Engineer: The target is a hemerythrin domain-containing protein from Streptosporangiales.

Target sequence: MHLRLREELAALREDVDTHLDGGPRRPRDLRTHCLAFCSALQRHHTGEDGGAFPALAEQFPGLRPVLDELRRDHVLVEDSLRRLQALLDDLDEKADATEVRTELDSLAALMETHFVYEEKRIVAALNGLKVPGWDRTRPDFLRIG

Starting minibinder: SREEELERIFERVKRRYEELKRRGFRSEMADIAYEVLERLRRSADRRFYATYLRHVERYFEGL

Modelled complex:
């Protein structure tokens, strides 16, 4: 249930399309939107790798192979984000965002399989996770959706 | 047509998936990728379906 991230990615992909079709958005505004999404996705995965996944591995040891698969996907995502960020460094005065669209589409495909796998295998466990103070202080990185 | 090309690619991906299963290959990630592919095949977002289809094709080739 990664509804917010899916919606943000879809909005970004539409923004890139509008830019390529000659829309009014300046290249700097598109770059800012792309970088904001990259930051949001990095924060999501950092929270999982540093918090939720270690806690799940403690309480549900049988999930460790699944969590390992998810962490491997996070490496692939990090690689894609680095490529995207490099492309964005050159975007300011250039009108051509074709390479940005291509990389973003590839990232979206990777993330869709990743989100479905995570949702199928660990969402029920995340909702049942026992962390001291959980009821009052549910961390943002555990918000799926 | 573009949709005819996508159908040819889909049939190639489907055959690869069936081949993997016949060989006894078991991967929940691969099963999910195929499941998502079938869902997107019926979706209105034809560009994302095409992108995802190519993604799955590359993924299955590497298995």
């Amino acid at each position: 249930m990664h509804l917010r991230l899916r919606e943000e990615l879809a909005a970004l992909r539409e923004d890139v399309d509008t830019h390529l079709d000659g829309g009014p958005r300046r290249p700097r505004d598109l770059r800012t939107h792309c970088l904001a999404f990259c930051s949001a996705l990095q924060r999501h995965h950092t929270g999982e790798d540093g918090g939720a996944f270690p806690a799940l591995a403690e309480q549900f040891p049988g999930l460790r192979p699944v969590l390992d698969e998810l962490r491997r996907d996070h490496v692939l995502v990090e690689d894609s984000l680095r490529r995207l960020q490099a492309l964005l460094d050159d975007l300011d005065e250039k009108a051509d965002a074709t390479e940005v669209r291509t990389e973003l589409d590839s990232l979206a495909a990777l993330m869709e399989t990743h989100f479905v796998y995570e949702e199928k295998r660990i969402v029920a466990a995340l909702n049942g996770l026992k962390v001291p103070g959980w009821d009052r202080t549910r961390p943002d990185f555990l918000r799926i959706g | 047509s573009r949709e005819e090309e996508l159908e040819r690619i889909f049939e190639r991906v489907k055959r690869r998936y069936e081949e993997l299963k016949r060989r006894g290959f078991r991967s929940e990630m691969a099963d999910i990728a195929y499941e998502v592919l079938e869902r997107l095949r019926r979706s209105a977002d034809r560009r994302f379906y095409a992108t995802y289809l190519r993604h799955v094709e590359r993924y299955f080739e590497g298995l």

Analyst: All structures and binding outcomes here are predictions from modeled complexes, not measurements.

Engineer: What happens with Glu28→Gln and Val36→Arg on the binder's second helix?

Analyst: Predicted affinity falls, and the binder sits differently. Position 28 gives up its salt bridge to target Arg121 and contact with Tyr117, touching Leu76 instead. Position 36 leaves target Val116 for Tyr117 and salt bridges with Glu69 and Asp73. New charge pairs need not help when the whole interface shifts. The start remains the baseline.

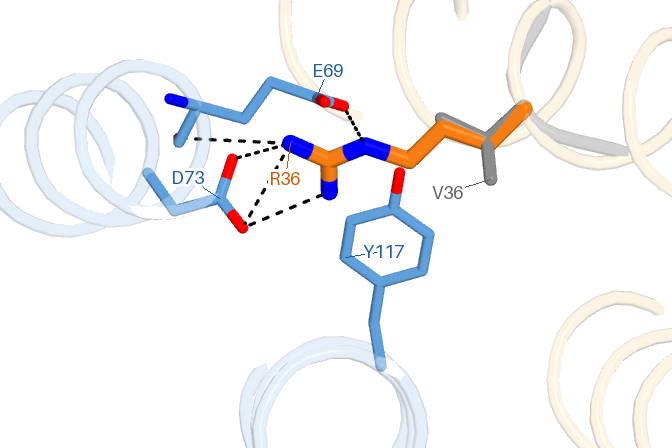
Val36→Arg near target Glu69, Asp73 and Tyr117, with the old binder overlaid on the new pose (old side chain gray, new orange, target blue). Throughout, dashed lines are the polar contacts of just the one model drawn; the text counts only contacts that most of the models share.

Engineer: And Arg39→Tyr with Thr51→Lys?

Analyst: That is a large predicted loss, with no reliable binding arrangement. In the baseline, Arg39 pairs with target Glu112, and Thr51, on the third helix, rests against target Asp105. Tyrosine removes a charge and lysine may crowd a close contact, but their effects cannot be separated.

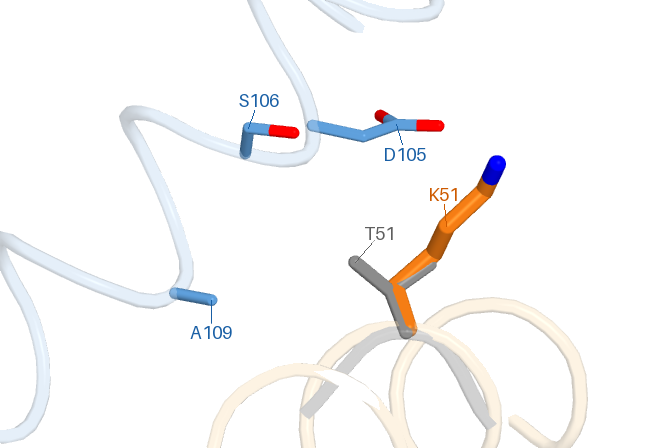
Thr51→Lys overlaid on the earlier pose, with target Asp105, Ser106 and Ala109.

Engineer: How about Arg47→Glu with Tyr52→Phe?

Analyst: Predicted affinity falls sharply, and the model cannot place the binder with confidence. Arg47 forms salt bridges with target Asp17 and Asp105, despite nearby Arg13 and Arg101, and glutamate would face those acids with a like charge. Phenylalanine lacks the hydroxyl that Tyr52 uses to hydrogen bond to target Thr113. Either change could contribute.

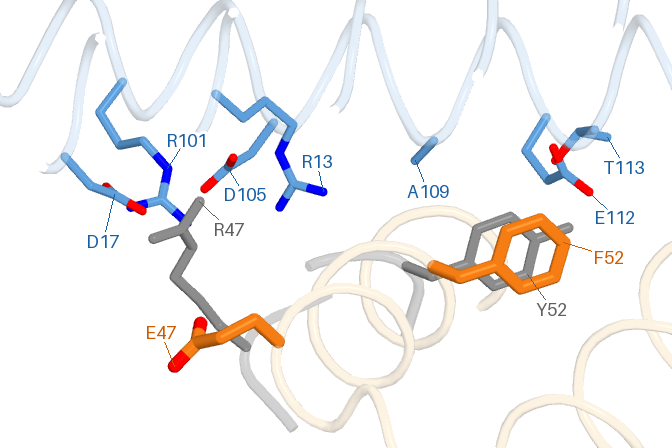
Arg47→Glu and Tyr52→Phe, with target Asp17, Asp105 and Thr113.

Engineer: What does Phe48→Met do alone?

Analyst: It is computed to be strongly unfavorable, leaving the docking uncertain. The baseline's ring lies against target Arg13, Ala108 and Ala109. Flexible methionine may fit that surface poorly, so keeping a side chain hydrophobic is evidently not enough.

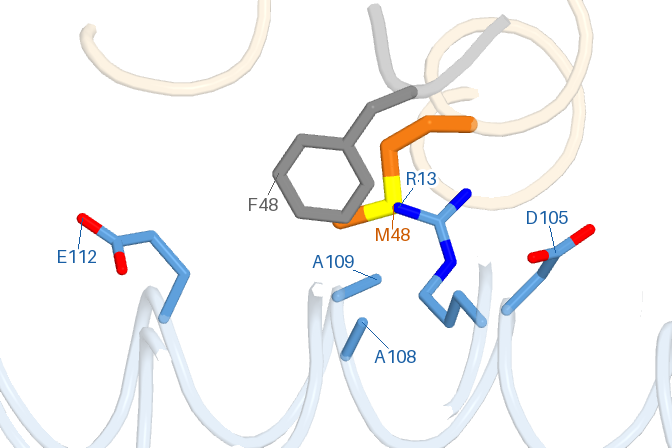
Phe48→Met, with target Arg13, Ala108 and Ala109.

Engineer: And Leu40→Lys, on the second helix?

Analyst: Predicted affinity rises. Leucine makes no lasting target contact, whereas lysine lies along target Glu112 and forms a salt bridge with it. Binder Val36 also reaches Glu112, while Arg39 loses its bridge there and Glu28 keeps only its charge pairing with target Arg121. Lysine may simply be better placed than Arg39 to meet this acid. This mutant becomes the baseline.

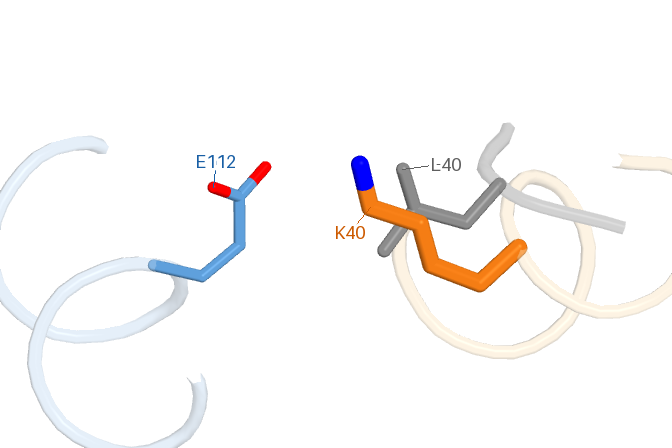
Leu40→Lys, with target Glu112.

Engineer: What about Tyr52→Val?

Analyst: The result is a predicted loss. Valine still touches target Ala109 but loses tyrosine's contact with Glu112 and hydrogen bond to Thr113. Binder Val36 moves from Glu112 to Thr113, and Glu28 lies closer against target Arg121, apparently without making up for tyrosine's reach and hydroxyl.

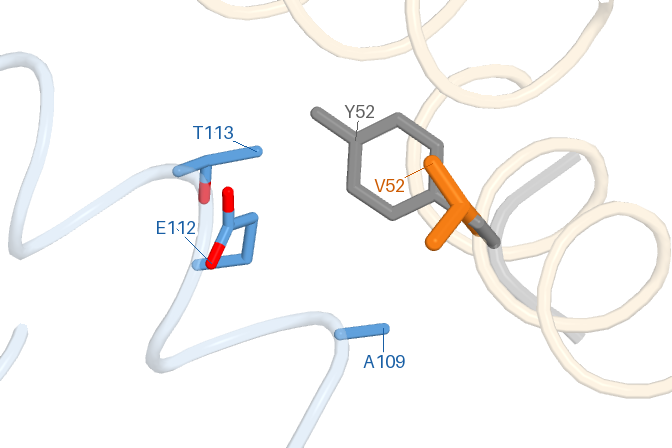
Tyr52→Val, with target Ala109, Glu112 and Thr113.

Engineer: How does Lys40→Ile with Arg47→Glu fare?

Analyst: Predicted affinity drops steeply, and no dependable complex emerges. Isoleucine cannot form the salt bridge to target Glu112, and glutamate again reverses the charge facing Asp17 and Asp105. Both Glu47 mutants fare badly, which implicates that reversal without isolating it.

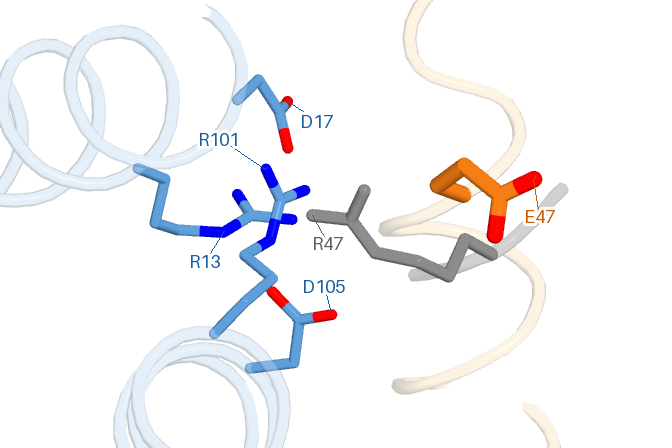
Arg47→Glu, with target Arg13, Asp17, Arg101 and Asp105.

Engineer: And Glu28→Arg with Met29→Leu?

Analyst: The pair is computed to be highly unfavorable. Arg28 touches target Tyr117 but puts a positive charge beside Arg121, where glutamate had a salt bridge. Met29 rests against target Glu69 and Tyr117, while leucine only grazes Asp73 and Thr113. Target Glu112 also trades contact with binder Val36 for Phe48. Repulsion and looser packing are both plausible causes.

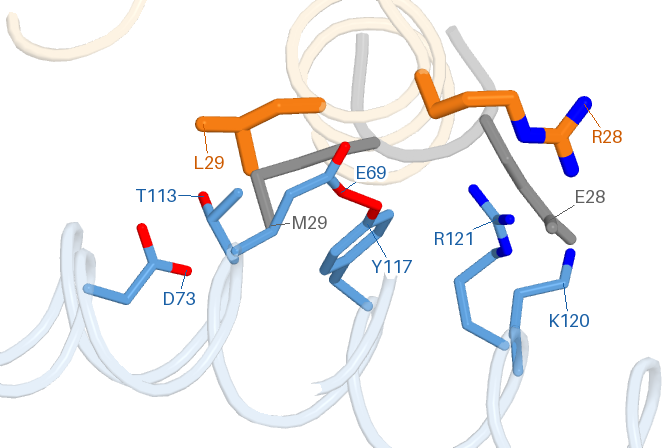
Glu28→Arg and Met29→Leu, with target Glu69, Tyr117 and Arg121.

Engineer: What comes of Arg47→His with Phe48→Ile?

Analyst: A large predicted loss, with the binder's placement unresolved. Histidine is shorter and mostly neutral, a poor substitute in the salt bridges to target Asp17 and Asp105. Branched isoleucine may sit awkwardly where the ring covers target Ala108 and Ala109. Neither mutation can be singled out.

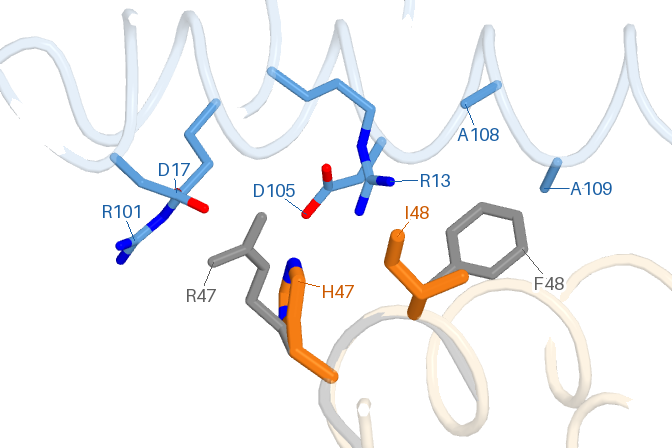
Arg47→His and Phe48→Ile overlaid on the earlier pose, with target Asp17, Asp105, Ala108 and Ala109.

Engineer: And Met29→Ile with Lys40→Leu?

Analyst: Predicted affinity falls a long way. Ile29 loses target Tyr117 and only brushes Glu69 and Thr113, while Leu40 lets go of Glu112. Binder Arg39 and Phe48 pick up Glu112, but Arg47 and His55 lose packing against target Arg101 and Leu110, respectively. Undoing the helpful lysine probably explains part of this, and branching at 29 may add to it.

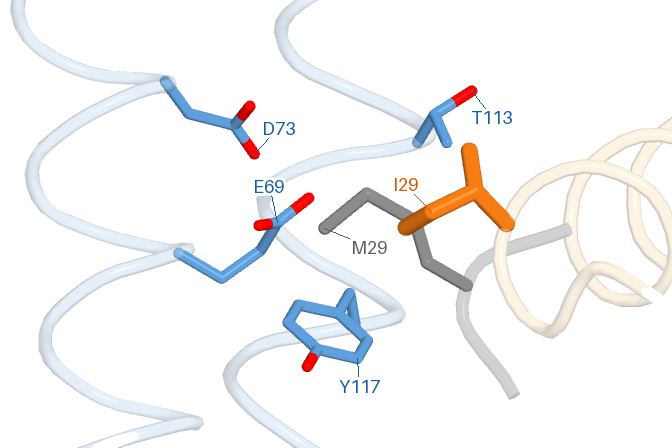
Met29→Ile, with target Glu69, Asp73, Thr113 and Tyr117.

Engineer: What about Ile32→Thr with Glu57→Gln?

Analyst: Together they give a predicted gain. On the second helix, the smaller threonine keeps isoleucine's contacts with target Val116 and Tyr117 but drops Lys120. Position 57, on the third helix, has no consistent target contact before or after. The contacts do not explain the gain, and both mutations enter the baseline.

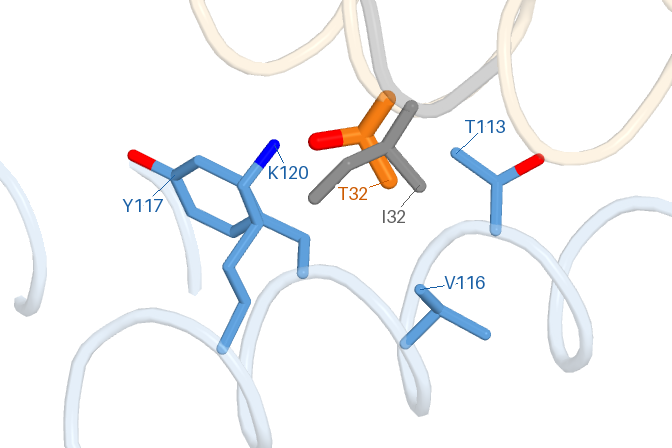
Ile32→Thr, with target Val116, Tyr117 and Lys120.

Engineer: How does Glu28→Gln with Val36→Ala turn out?

Analyst: It is computed to be unfavorable. Glutamine still touches target Arg121, but a hydrogen bond replaces the salt bridge. Alanine no longer reaches target Val116 as valine does. Weaker charge attraction, lost hydrophobic contact or both could be responsible.

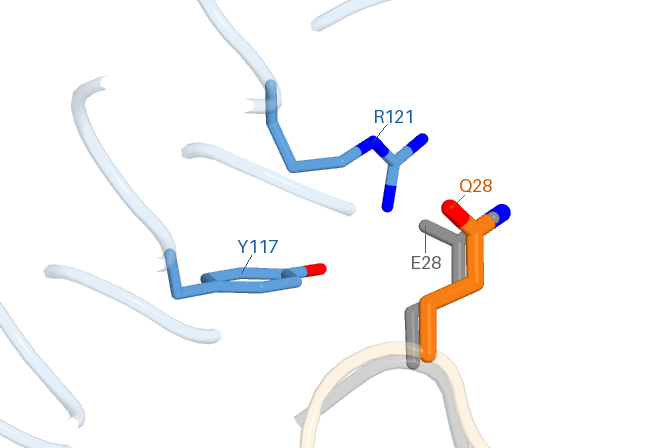
Glu28→Gln, with target Tyr117 and Arg121.

Engineer: And Glu28→Lys with Glu35→Gly?

Analyst: Predicted affinity falls markedly. In the baseline, these glutamates pair with target Arg121 and Lys120, respectively, and neither replacement keeps a stable contact. This basic patch seems to prefer acidic partners, though glycine could also loosen the binder's helix.

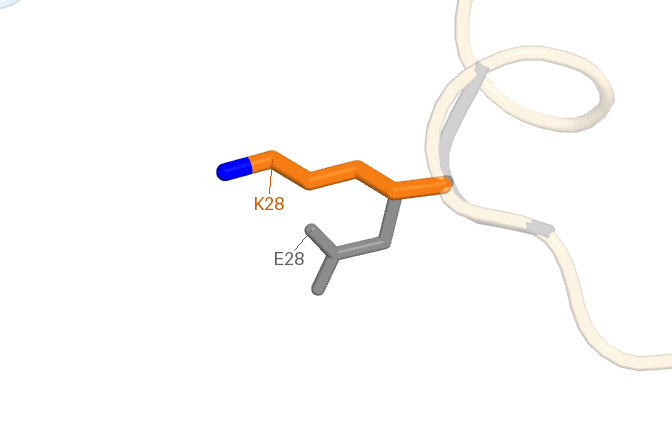
Glu28→Lys, with the old binder overlaid on the new pose and no target residue close enough to draw.

Engineer: What about Met29→Tyr with His55→Arg?

Analyst: The pair is computed to be favorable. Tyrosine keeps methionine's current contacts with target Glu69, Thr113 and Tyr117, and adds packing and a hydrogen bond with Asp73. On the third helix, Arg55 touches target Ala109 and Leu110, as histidine does. Tyrosine's added contacts suggest an explanation, but arginine may contribute too. Both are carried into the baseline.

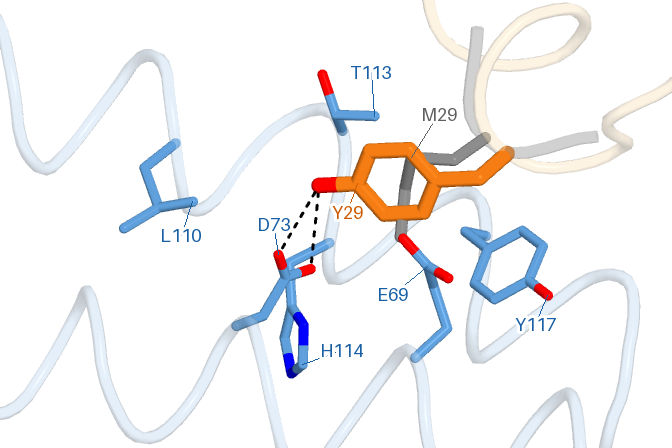
Met29→Tyr, with target Glu69, Asp73, Thr113 and Tyr117.

Engineer: And Phe48→Gln?

Analyst: Predicted affinity is about unchanged. The ring's contacts with target Ala108, Ala109 and Glu112 give way to hydrogen bonds with Arg13 and the backbone of Asp105. These may offset the lost packing in a way methionine could not, although the baseline has changed since that mutant. Phe48 stays.

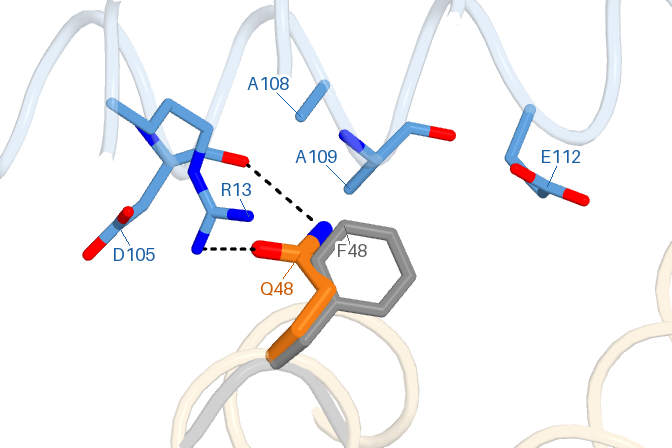
Phe48→Gln, with target Arg13, Asp105, Ala108, Ala109 and Glu112.

Engineer: What does Ala30→Gly do?

Analyst: It is computed to be roughly neutral. Neither residue at this second-helix position holds a contact with the target, which may be why the swap matters little. Ala30 stays.

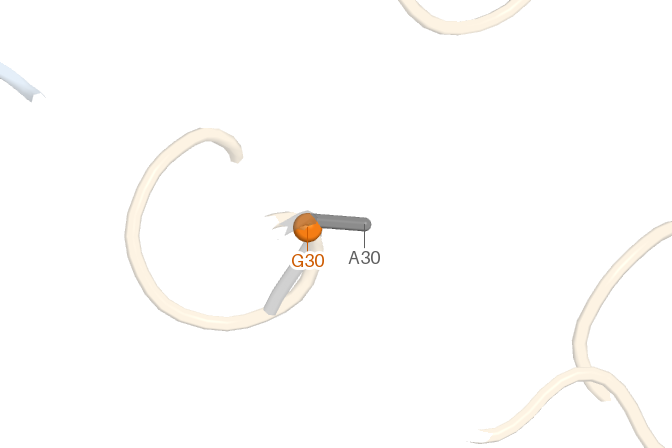
Ala30→Gly, with no target residue close enough to draw.

Engineer: Which design is best overall?

Analyst: The one carrying Met29→Tyr, Ile32→Thr, Leu40→Lys, His55→Arg and Glu57→Gln. It shows a large predicted gain over the start, with a confidently modeled interface.

Final sequence: SREEELERIFERVKRRYEELKRRGFRSEYADTAYEVLERKRRSADRRFYATYLRRVQRYFEGL

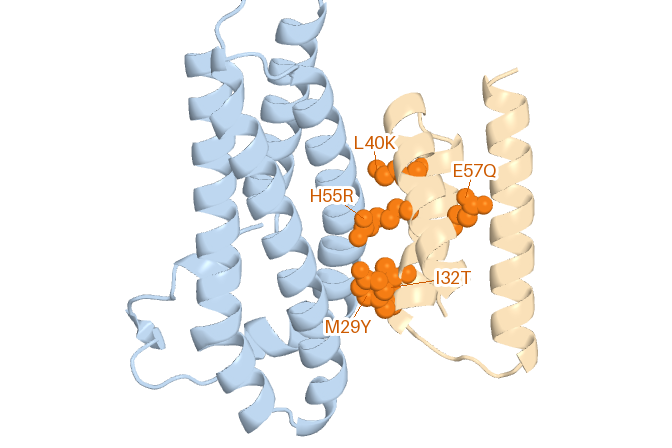
The final complex, with the target pale blue, the binder pale orange and the side chains that differ from the start as orange spheres.

Engineer: What does this target want from a binder?

Analyst: The predictions favor two helices with matched charges around a closely packed center. On the second helix, that means acidic Glu28 and Glu35 facing target Arg121 and Lys120, and Lys40 facing Glu112, the only gain traced to a single mutation. Tyr29 offers a ring to target Tyr117 and a hydrogen bond to Asp73, while compact Thr32 and Val36 cover Val116.

On the third helix, they favor positive Arg47 between target Asp17 and Asp105, and Tyr52 reaching Thr113. Thr51 rests against target Asp105 and Arg55 against Ala109 and Leu110. Position 48 accepts a ring over target Ala108 and Ala109, or a hydrogen-bonding glutamine.

The predictions argue against methionine at 48 and valine at 52. With less certainty, since these mutations come in pairs, they also disfavor losing or reversing the charge at 28 or 47, branched aliphatic residues at 29, and alanine or arginine at 36.